The helical surface of this Sel1 repeat protein from Piscirickettsiaceae poses a problem of mixed chemistry: aromatic and aliphatic side chains lie close to acidic and basic ones. A binder has to cover nonpolar surface while repaying the cost of stripping water from nearby charges.

Target sequence: MLALPLQTRASSLQAGVDAFADKDYAQAFKIFKHRSLQGDAIAQFGLAKMYRQGLGMPTDFSKALKWYQKAAQQNYAVAMSHLGEMYEQGLGVQANTETARNWYRMACSNRCSDGCRHLKRLDQTIGH

The starting binder was a 112-residue nanobody (VHH): EVQLVESGGGLVQAGGSLRLSCVASGITVASNYMAWYRQPPGNERDWVATIAGWNLYYADSVKGRFTVSRDNAKNTLYLQMNSLEPEDTATYYCWDFYREIWGQGTLVTVSS

This is the structural model for those sequences.
């Protein structure tokens, strides 16, 4: 072992993503939750995905929203796009197209092309 | 449809180089957490390298020999593999964390 332990000393973000890729959701959850509490935006996004999709646990849209919001607050643009989708569809919140549009706009401004695509789709339906 | 397509694999002699490509459609390479994995014949899949925004991570076995990069205009992820060794023989896959999509893989065979 080298003198320096890996990031966080309990687990690394890459170990959590690797567990997620292998569909070891118990391990992915453990690592993502740990890293999320330390402010890791990518882990917060991963944890939110698990709650939204019910991966290794029952679906919990309220918790998914909470963790996507924390990642988005750190300018993780993919999380902004997912928040837009949740507000557009009313997942864990009352559906709200204007809030969805605002999240998509923010994602697009932060170079997430999914956000730009969603924003364009919504703007094309406005005024009907 | 979301799709990842790897290419660039082949037969190469030890010490040689290859560049793998992973072309994405339906998702954006630039804002995503993407990784290369490999599966040696008869063995489990191993993590190789990751690109997450501007951060690059490598498995210890490939550090200094492999480089991951991307071309946002072509929506393509690359893996430059130098100083190849027979133990690098595997099917190489790109993987997208955002949509949880695997490519079909491209075979790299390194002969001694």
């Amino acid at each position: 072992m080298l003198a320096l332990p890996l990031q966080t000393r309990a687990s690394s973000l890459q170990a959590g993503v690797d567990a997620f890729a292998d569909k070891d959701y118990a391990q992915a959850f453990k690592i993502f939750k740990h890293r999320s509490l330390q402010g890791d935006a990518i882990a917060q996004f991963g944890l939110a995905k698990m709650y939204r999709q019910g991966l290794g646990m029952p679906t919990d849209f309220s918790k998914a929203l909470k963790w996507y919001q924390k990642a988005a607050q750190q300018n993780y643009a993919v999380a902004m796009s997912h928040l837009g989708e949740m507000y557009e569809q009313g997942l864990g919140v009352q559906a709200n197209t204007e809030t969805a549009r605002n999240w998509y706009r923010m994602a697009c401004s932060n170079r997430c092309s999914d956000g730009c695509r969603h924003l364009k789709r919504l703007d094309q339906t406005i005024g009907h | 449809e979301v799709q990842l397509v790897e290419s660039g694999g082949g037969l190469v002699q030890a010490g040689g180089s290859l560049r793998l490509s992973c072309v994405a459609s339906g998702i954006t390479v630039a804002s995503n957490y993407m990784a290369w994995y490999r599966q040696p014949p008869g063995n489990e899949r191993d993590w190789v390298a990751t690109i997450a925004g501007w951060n690059l991570y490598y498995a210890d076995s490939v550090k200094g020999r492999f480089t991951v990069s991307r071309d946002n205009a072509k929506n393509t992820l690359y893996l430059q593999m130098n100083s190849l060794e027979p133990e690098d023989t595997a099917t190489y896959y790109c993987w997208d964390f955002y949509r949880e999509i695997w490519g079909q893989g491209t075979l790299v065979t390194v002969s001694s």

All structures and binding outcomes below were predicted by computer, and none was measured. Numbering is sequential along each chain, not by an antibody scheme. Each round altered the best design so far, called the parent, and substitutions were carried forward only where stated.

## Round 1: S31I and F97I

The binder's S31, in CDR1, had no steady target contact, while F97 in CDR3 lay against target F20, F32, I42, F45 and G46. The S31I/F97I variant's predicted affinity decreased sharply.

The variant could not be placed reliably on the target. Isoleucine may have failed to fill the space left by the flat aromatic ring, although this round did not separate the two substitutions.

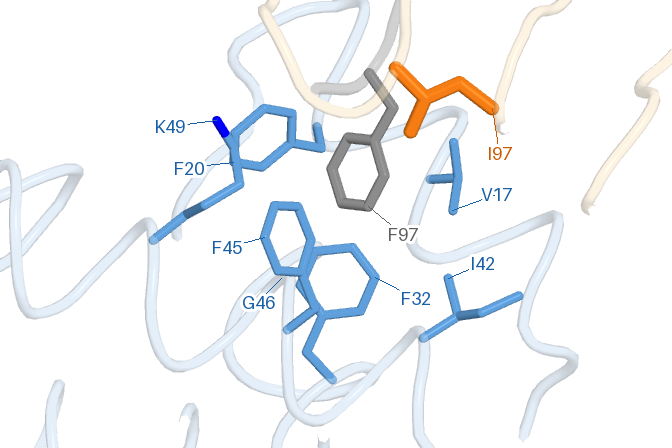
F97I laid onto the parent's pose near target F20, F32, I42 and F45, with the old side chain gray, the new one orange and target residues blue. Throughout, dashed lines are the polar contacts of just the one model drawn; the text follows the consensus of the predictions, so the two can differ.

## Round 2: Y33F and Y98T

In CDR1, Y33 hydrogen-bonded to target Q14 and touched V17 and I42. In CDR3, Y98 contacted target F45, V78 and H82 and hydrogen-bonded to D114, while its backbone bonded to target K49. With Y33F and Y98T swapped in, the binder was predicted to bind much like the parent.

F33 kept the nonpolar contacts but lost the hydrogen bond, and T98 retained only target K49 and H82. The binder's R99 lost its salt bridge to target D114. New hydrogen bonds from CDR1 to target D114 and R111 may have offset these losses.

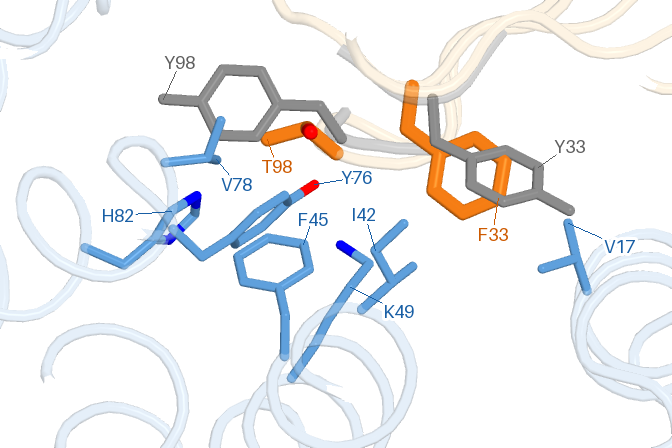
Y98T and Y33F with target V17, I42, F45, K49 and H82.

## Round 3: G26L

G26L added a branched side chain to a CDR1 glycine that only grazed target D114 and R117. The prediction marked it as probably a worse binder.

No reliable pose emerged, so contacts could not explain the result. Leucine may have been a poor match for this charged edge of the site.

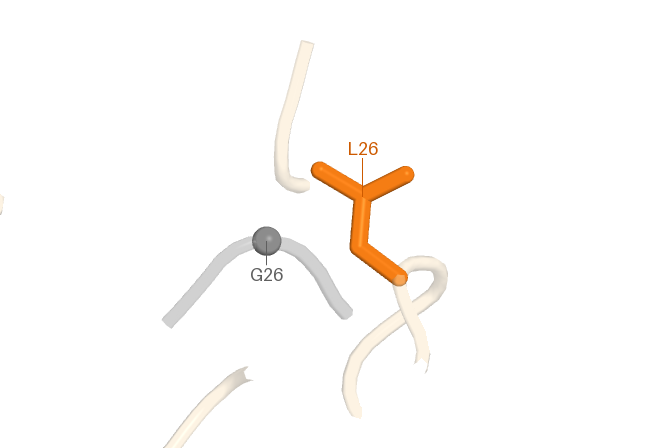
G26L laid onto the parent's pose, with no target residue close enough to draw.

## Round 4: Y57E

Y57E replaced a CDR2 tyrosine that had no consistent contact with the target. The variant behaved as an improved binder in the model and became the parent.

E57 only brushed target Q14, and the binder's framework R45 lost its links to target A21 and D22. These contacts did not account for the gain.

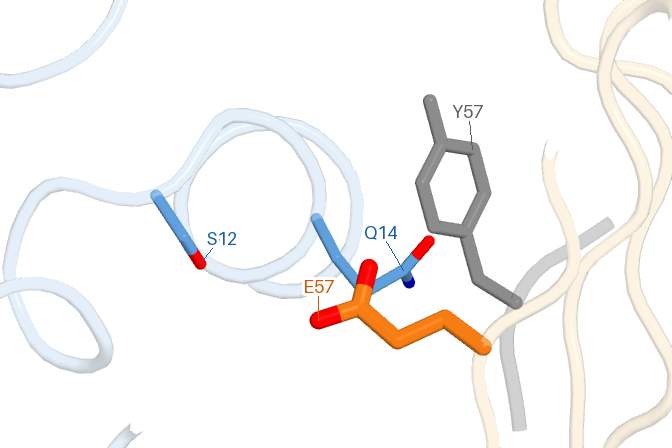
Y57E with target S12 and Q14.

## Round 5: A30E and S31V

In CDR1, A30 had no steady partner and S31 made only glancing contact with target R111. Swapped into the parent, A30E and S31V boosted predicted binding, and both were kept.

E30 formed a salt bridge with target R111, and V31 packed against the same residue. Arginine offers both a charged tip and a hydrocarbon stem, which probably suited this pair, though neither substitution could be credited alone. The binder's T28 also gained a hydrogen bond to the backbone of target S113.

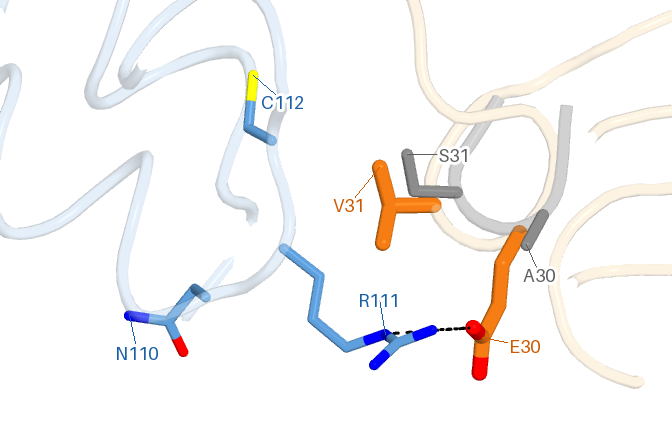
S31V and A30E with target N110, R111 and C112.

## Round 6: F97Y and Y98Q

F97 sat in the hydrophobic pocket around target F20 and F45, while Y98 lay along target F45, V78 and H82 and hydrogen-bonded to S81 and D114. The F97Y/Y98Q variant's computed affinity decreased.

Y97 stayed in the pocket and bonded to the target backbone at I42 and G46. Q98 bonded to target Y76 in place of S81 and D114, and the binder's R99 lost a salt bridge to target E85. Burying new polar groups may have cost more than their bonds returned, at either position.

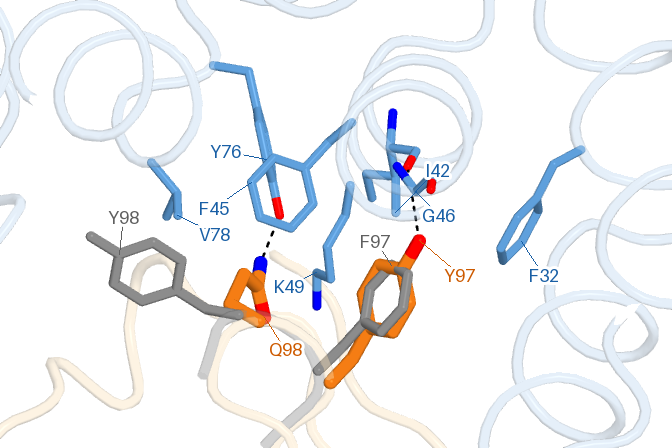
F97Y and Y98Q with target I42, F45, G46 and Y76.

## Round 7: R99S

R99 in CDR3 formed salt bridges with target E85 and D114, but also lay near the positive charge of target R117. With R99S swapped in, the binder ended up about level with the parent in predicted binding.

S99 made no lasting contact. Relief from repulsion may have balanced the lost bridges, or the bridges may have been worth little in competition with water.

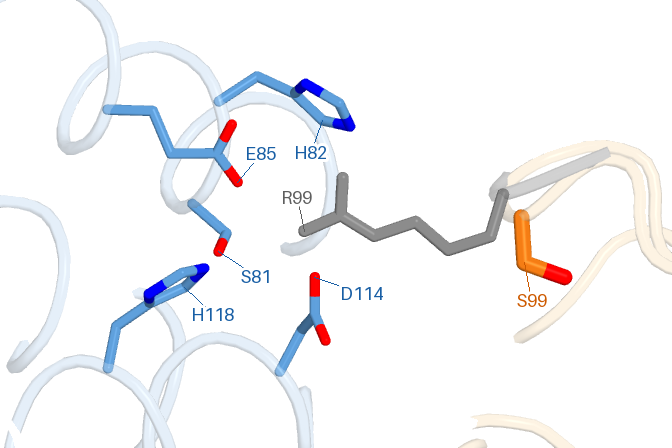
R99S with target H82, E85, D114 and H118.

## Round 8: Y98R

Y98R replaced the ring that touched target F45, V78, H82 and C112 and hydrogen-bonded to S81 and D114. This was computed to be probably a worse binder.

R98 made a salt bridge with target D114 but gave up S81, H82 and C112, and the binder's R99 lost its bridge to target E85. A long, charged side chain beside another arginine probably disturbed more than it added.

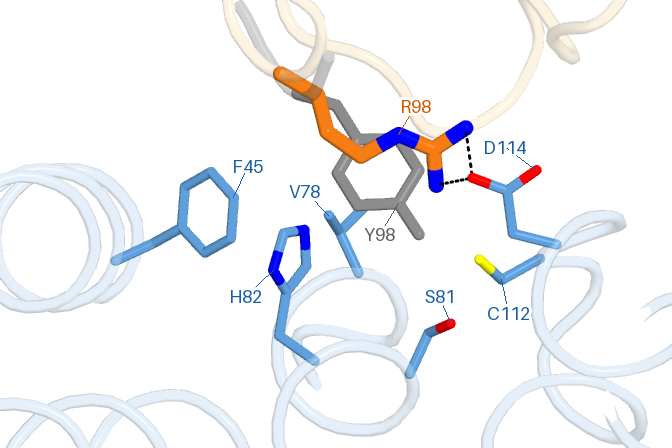
Y98R with target F45, V78, H82 and D114.

## Round 9: Y98A

Y98A cut the same tyrosine, which reached from target F45 to D114, down to a methyl group. The variant behaved as an improved binder in the prediction and was carried forward.

A98 kept only the packing against target F45 and the backbone hydrogen bond to K49. The tyrosine's other contacts may have come at a cost in crowding or desolvation, so a residue that touches many partners is not necessarily helping.

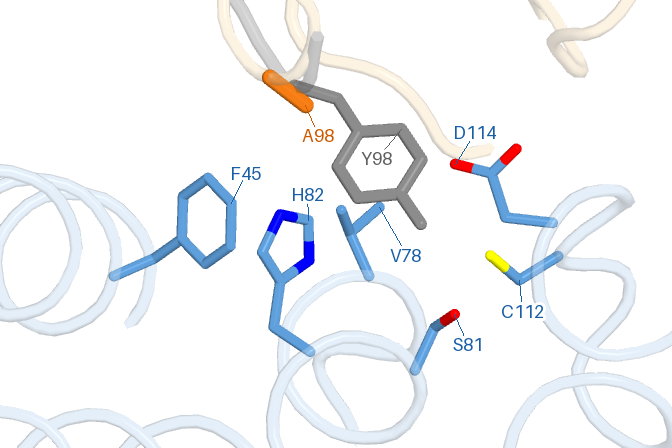
Y98A with target F45, V78, S81, H82 and D114.

## Round 10: V31I

V31 in CDR1 rested against target R111. Swapped into the parent, V31I did not appreciably alter modelled binding.

I31 packed against target V78 and C112 instead, apparently an even trade. Tolerance of isoleucine here suggested that F97I had caused the loss in round 1, although the parent had since changed.

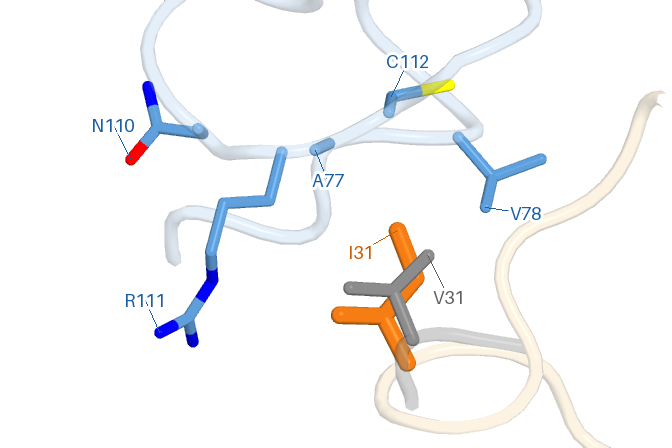
V31I with target V78, R111 and C112.

## Round 11: I27L

I27 in CDR1 only skimmed target S113. The I27L variant's predicted affinity was maintained.

L27 was just as peripheral, which probably left little to distinguish the two isomers. Elsewhere, binder W95 lost contact with target F20 and binder R99 with target E85, without evident cost.

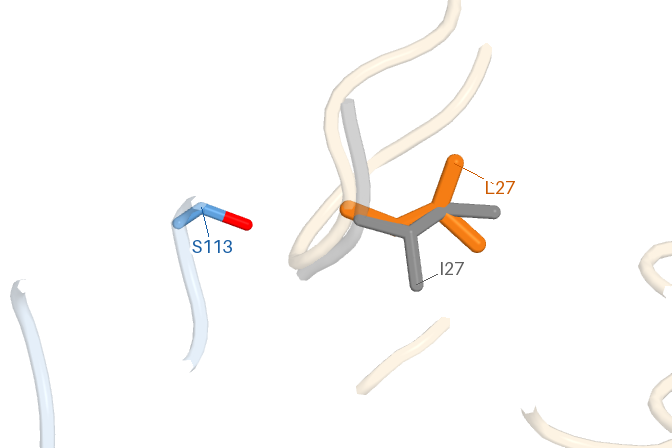
I27L with target S113.

## Round 12: E100D

E100 in CDR3 packed against target F20 and K49 and formed a salt bridge with the lysine. With E100D swapped in, the design ended up a stronger predicted binder and became the parent.

D100 kept target F20 but lost the bridge. Meanwhile binder T28 bonded to the backbone of target D114, and binder R99 and W102 gained packing against target H82 and A21, respectively. The shorter acid may have let the surrounding interface settle more closely.

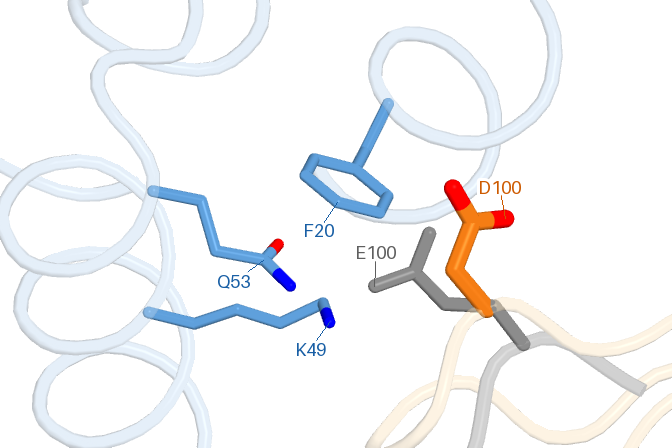
E100D with target F20, K49 and Q53.

## Round 13: R99D and D100N

R99 touched target H82 and paired with E85, while the binder's D100 rested on target F20. The prediction marked R99D/D100N as probably a far worse binder.

N100 still touched target F20, but D99 merely grazed target K49. Since serine had been tolerated at position 99, losing arginine seemed an insufficient explanation. Placing an acid near target E85 and D114 was a plausible cause, though neutralizing D100 may also have mattered.

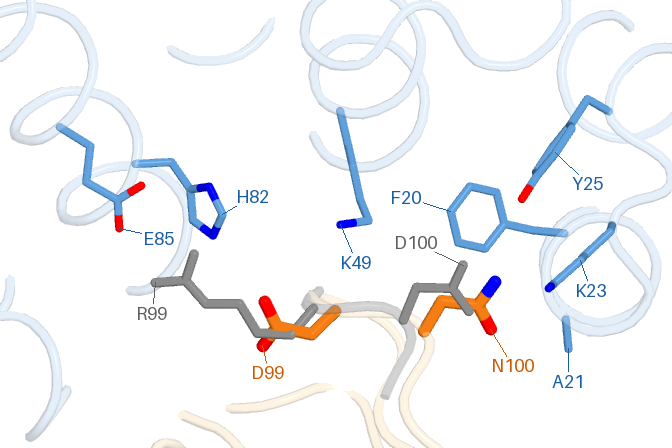
R99D and D100N with target F20, K49, H82 and E85.

## Round 14: V31I and A98G

V31 contacted target R111 and C112, while A98 touched target F45 and bonded through its backbone to K49. Variant V31I/A98G behaved as the parent's equivalent in the model.

I31 kept only target C112. G98 lost the packing against target F45, but its backbone bonded to both K49 and H82, and hydrogen bonds along CDR1 were rearranged. This fitted the idea that position 98 served mainly through its backbone.

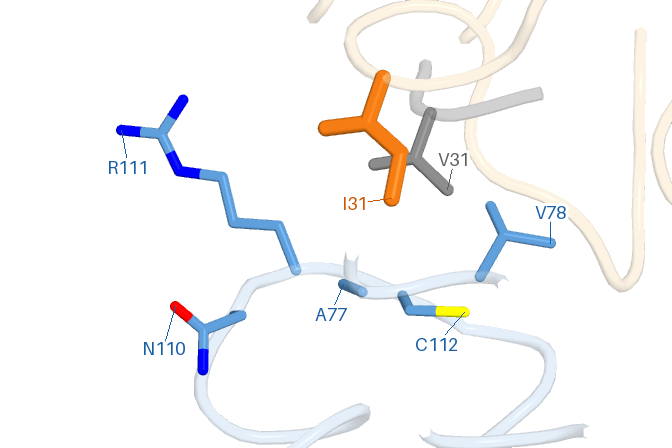
V31I with target A77, V78, R111 and C112.

## Round 15: N32H

N32 in CDR1 lay just within reach of target V78. Introduced into the parent, N32H left predicted binding essentially unchanged.

The histidine ring packed against target V78, while binder R99 lost its contact with target H82. The extra packing was perhaps too modest to give a net benefit.

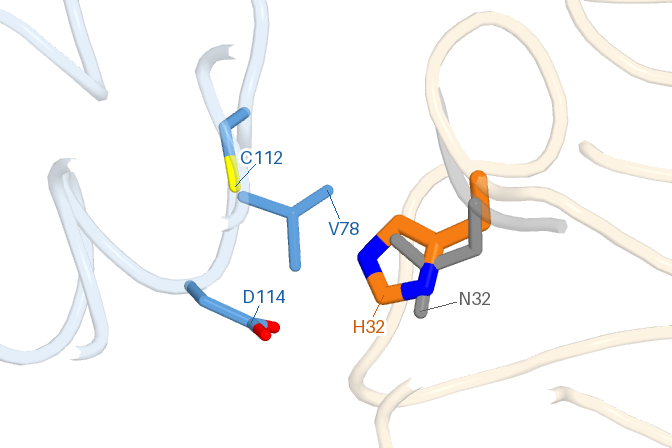
N32H with target V78, C112 and D114.

## Round 16: T28H and F97Y

T28 in CDR1 hydrogen-bonded to target S113 and the backbone of D114, while F97 occupied the pocket lined by target V17, F20, F32, I42 and G46. The T28H/F97Y variant's computed affinity was maintained.

H28 lost the threonine's hydrogen bonds, and Y97 again bonded to the target backbone at I42 and G46. Both substitutions may have been neutral, or their effects may have cancelled. Either reading made Y98Q the likelier source of the loss in round 6.

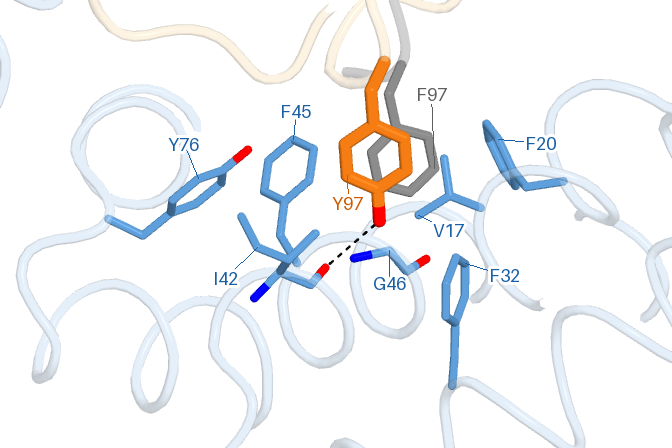
F97Y with target F20, F32, I42, F45 and G46.

## Round 17: G26K and Y33V

G26 now bonded through its backbone to target R117. Y33 packed against target L13, V17 and I42 and hydrogen-bonded to Q14. With G26K and Y33V swapped in, the design ended up a stronger binder by prediction, and both were kept.

K26 retained the backbone bond and added packing against target R117 despite their like charges, suggesting that leucine's problem in round 3 was not simply the loss of glycine. V33 touched only target I42. Binder T50 gained packing against target Q14, while F97 lost contact with target V17 and I42. The lysine's flexible stem or the smaller residue at 33 may have improved the fit, but their effects were not separated.

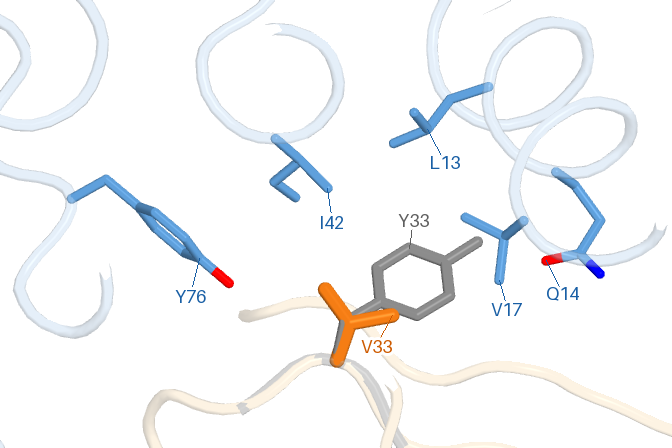
Y33V with target L13, Q14, V17 and I42.

## The final design

The best design carried G26K, A30E, S31V, Y33V, Y57E, Y98A and E100D. It was predicted to bind far better than the start, with a confidently modelled interface.

Final sequence: EVQLVESGGGLVQAGGSLRLSCVASKITVEVNVMAWYRQPPGNERDWVATIAGWNLEYADSVKGRFTVSRDNAKNTLYLQMNSLEPEDTATYYCWDFARDIWGQGTLVTVSS

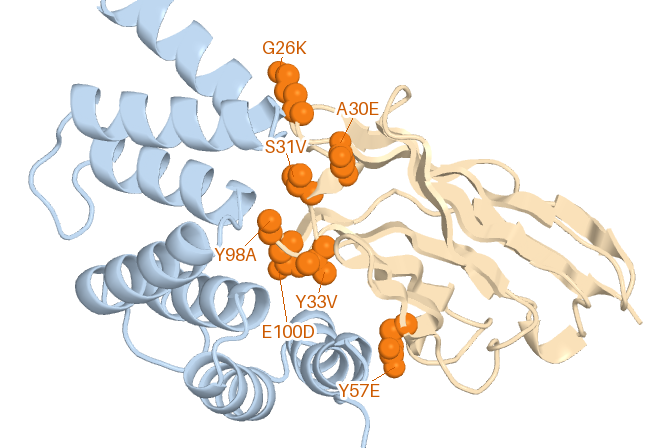
The whole final complex, with the target pale blue, the binder pale orange and side chains that differ from the start as orange spheres.

## What the predictions favored

The predictions favored an aromatic core, with binder F97 against target F20, F32, F45 and G46, and binder W95 against target V17, F20 and A21. Binder Y37, W47, T50 and W102 covered target Q14, D18 and A21, though these positions, like W95, were never varied.

Beside that core, the preference was for a small residue at binder position 98, its backbone bonded to target K49, and for aspartate over glutamate at 100. Position 99 accepted arginine or serine. In CDR1, the favored pairs were an acid at 30 with a branched aliphatic residue at 31, both against target R111, and lysine at 26 with valine at 33. Glutamate was preferred to tyrosine at 57, where it finally hydrogen-bonded to target S11.

The predictions argued against leucine at binder position 26 and arginine at 98. On the less certain evidence of paired substitutions, they also disfavored losing the aromatic ring at 97, glutamine at 98, and an acid at 99 combined with a neutral amide at 100.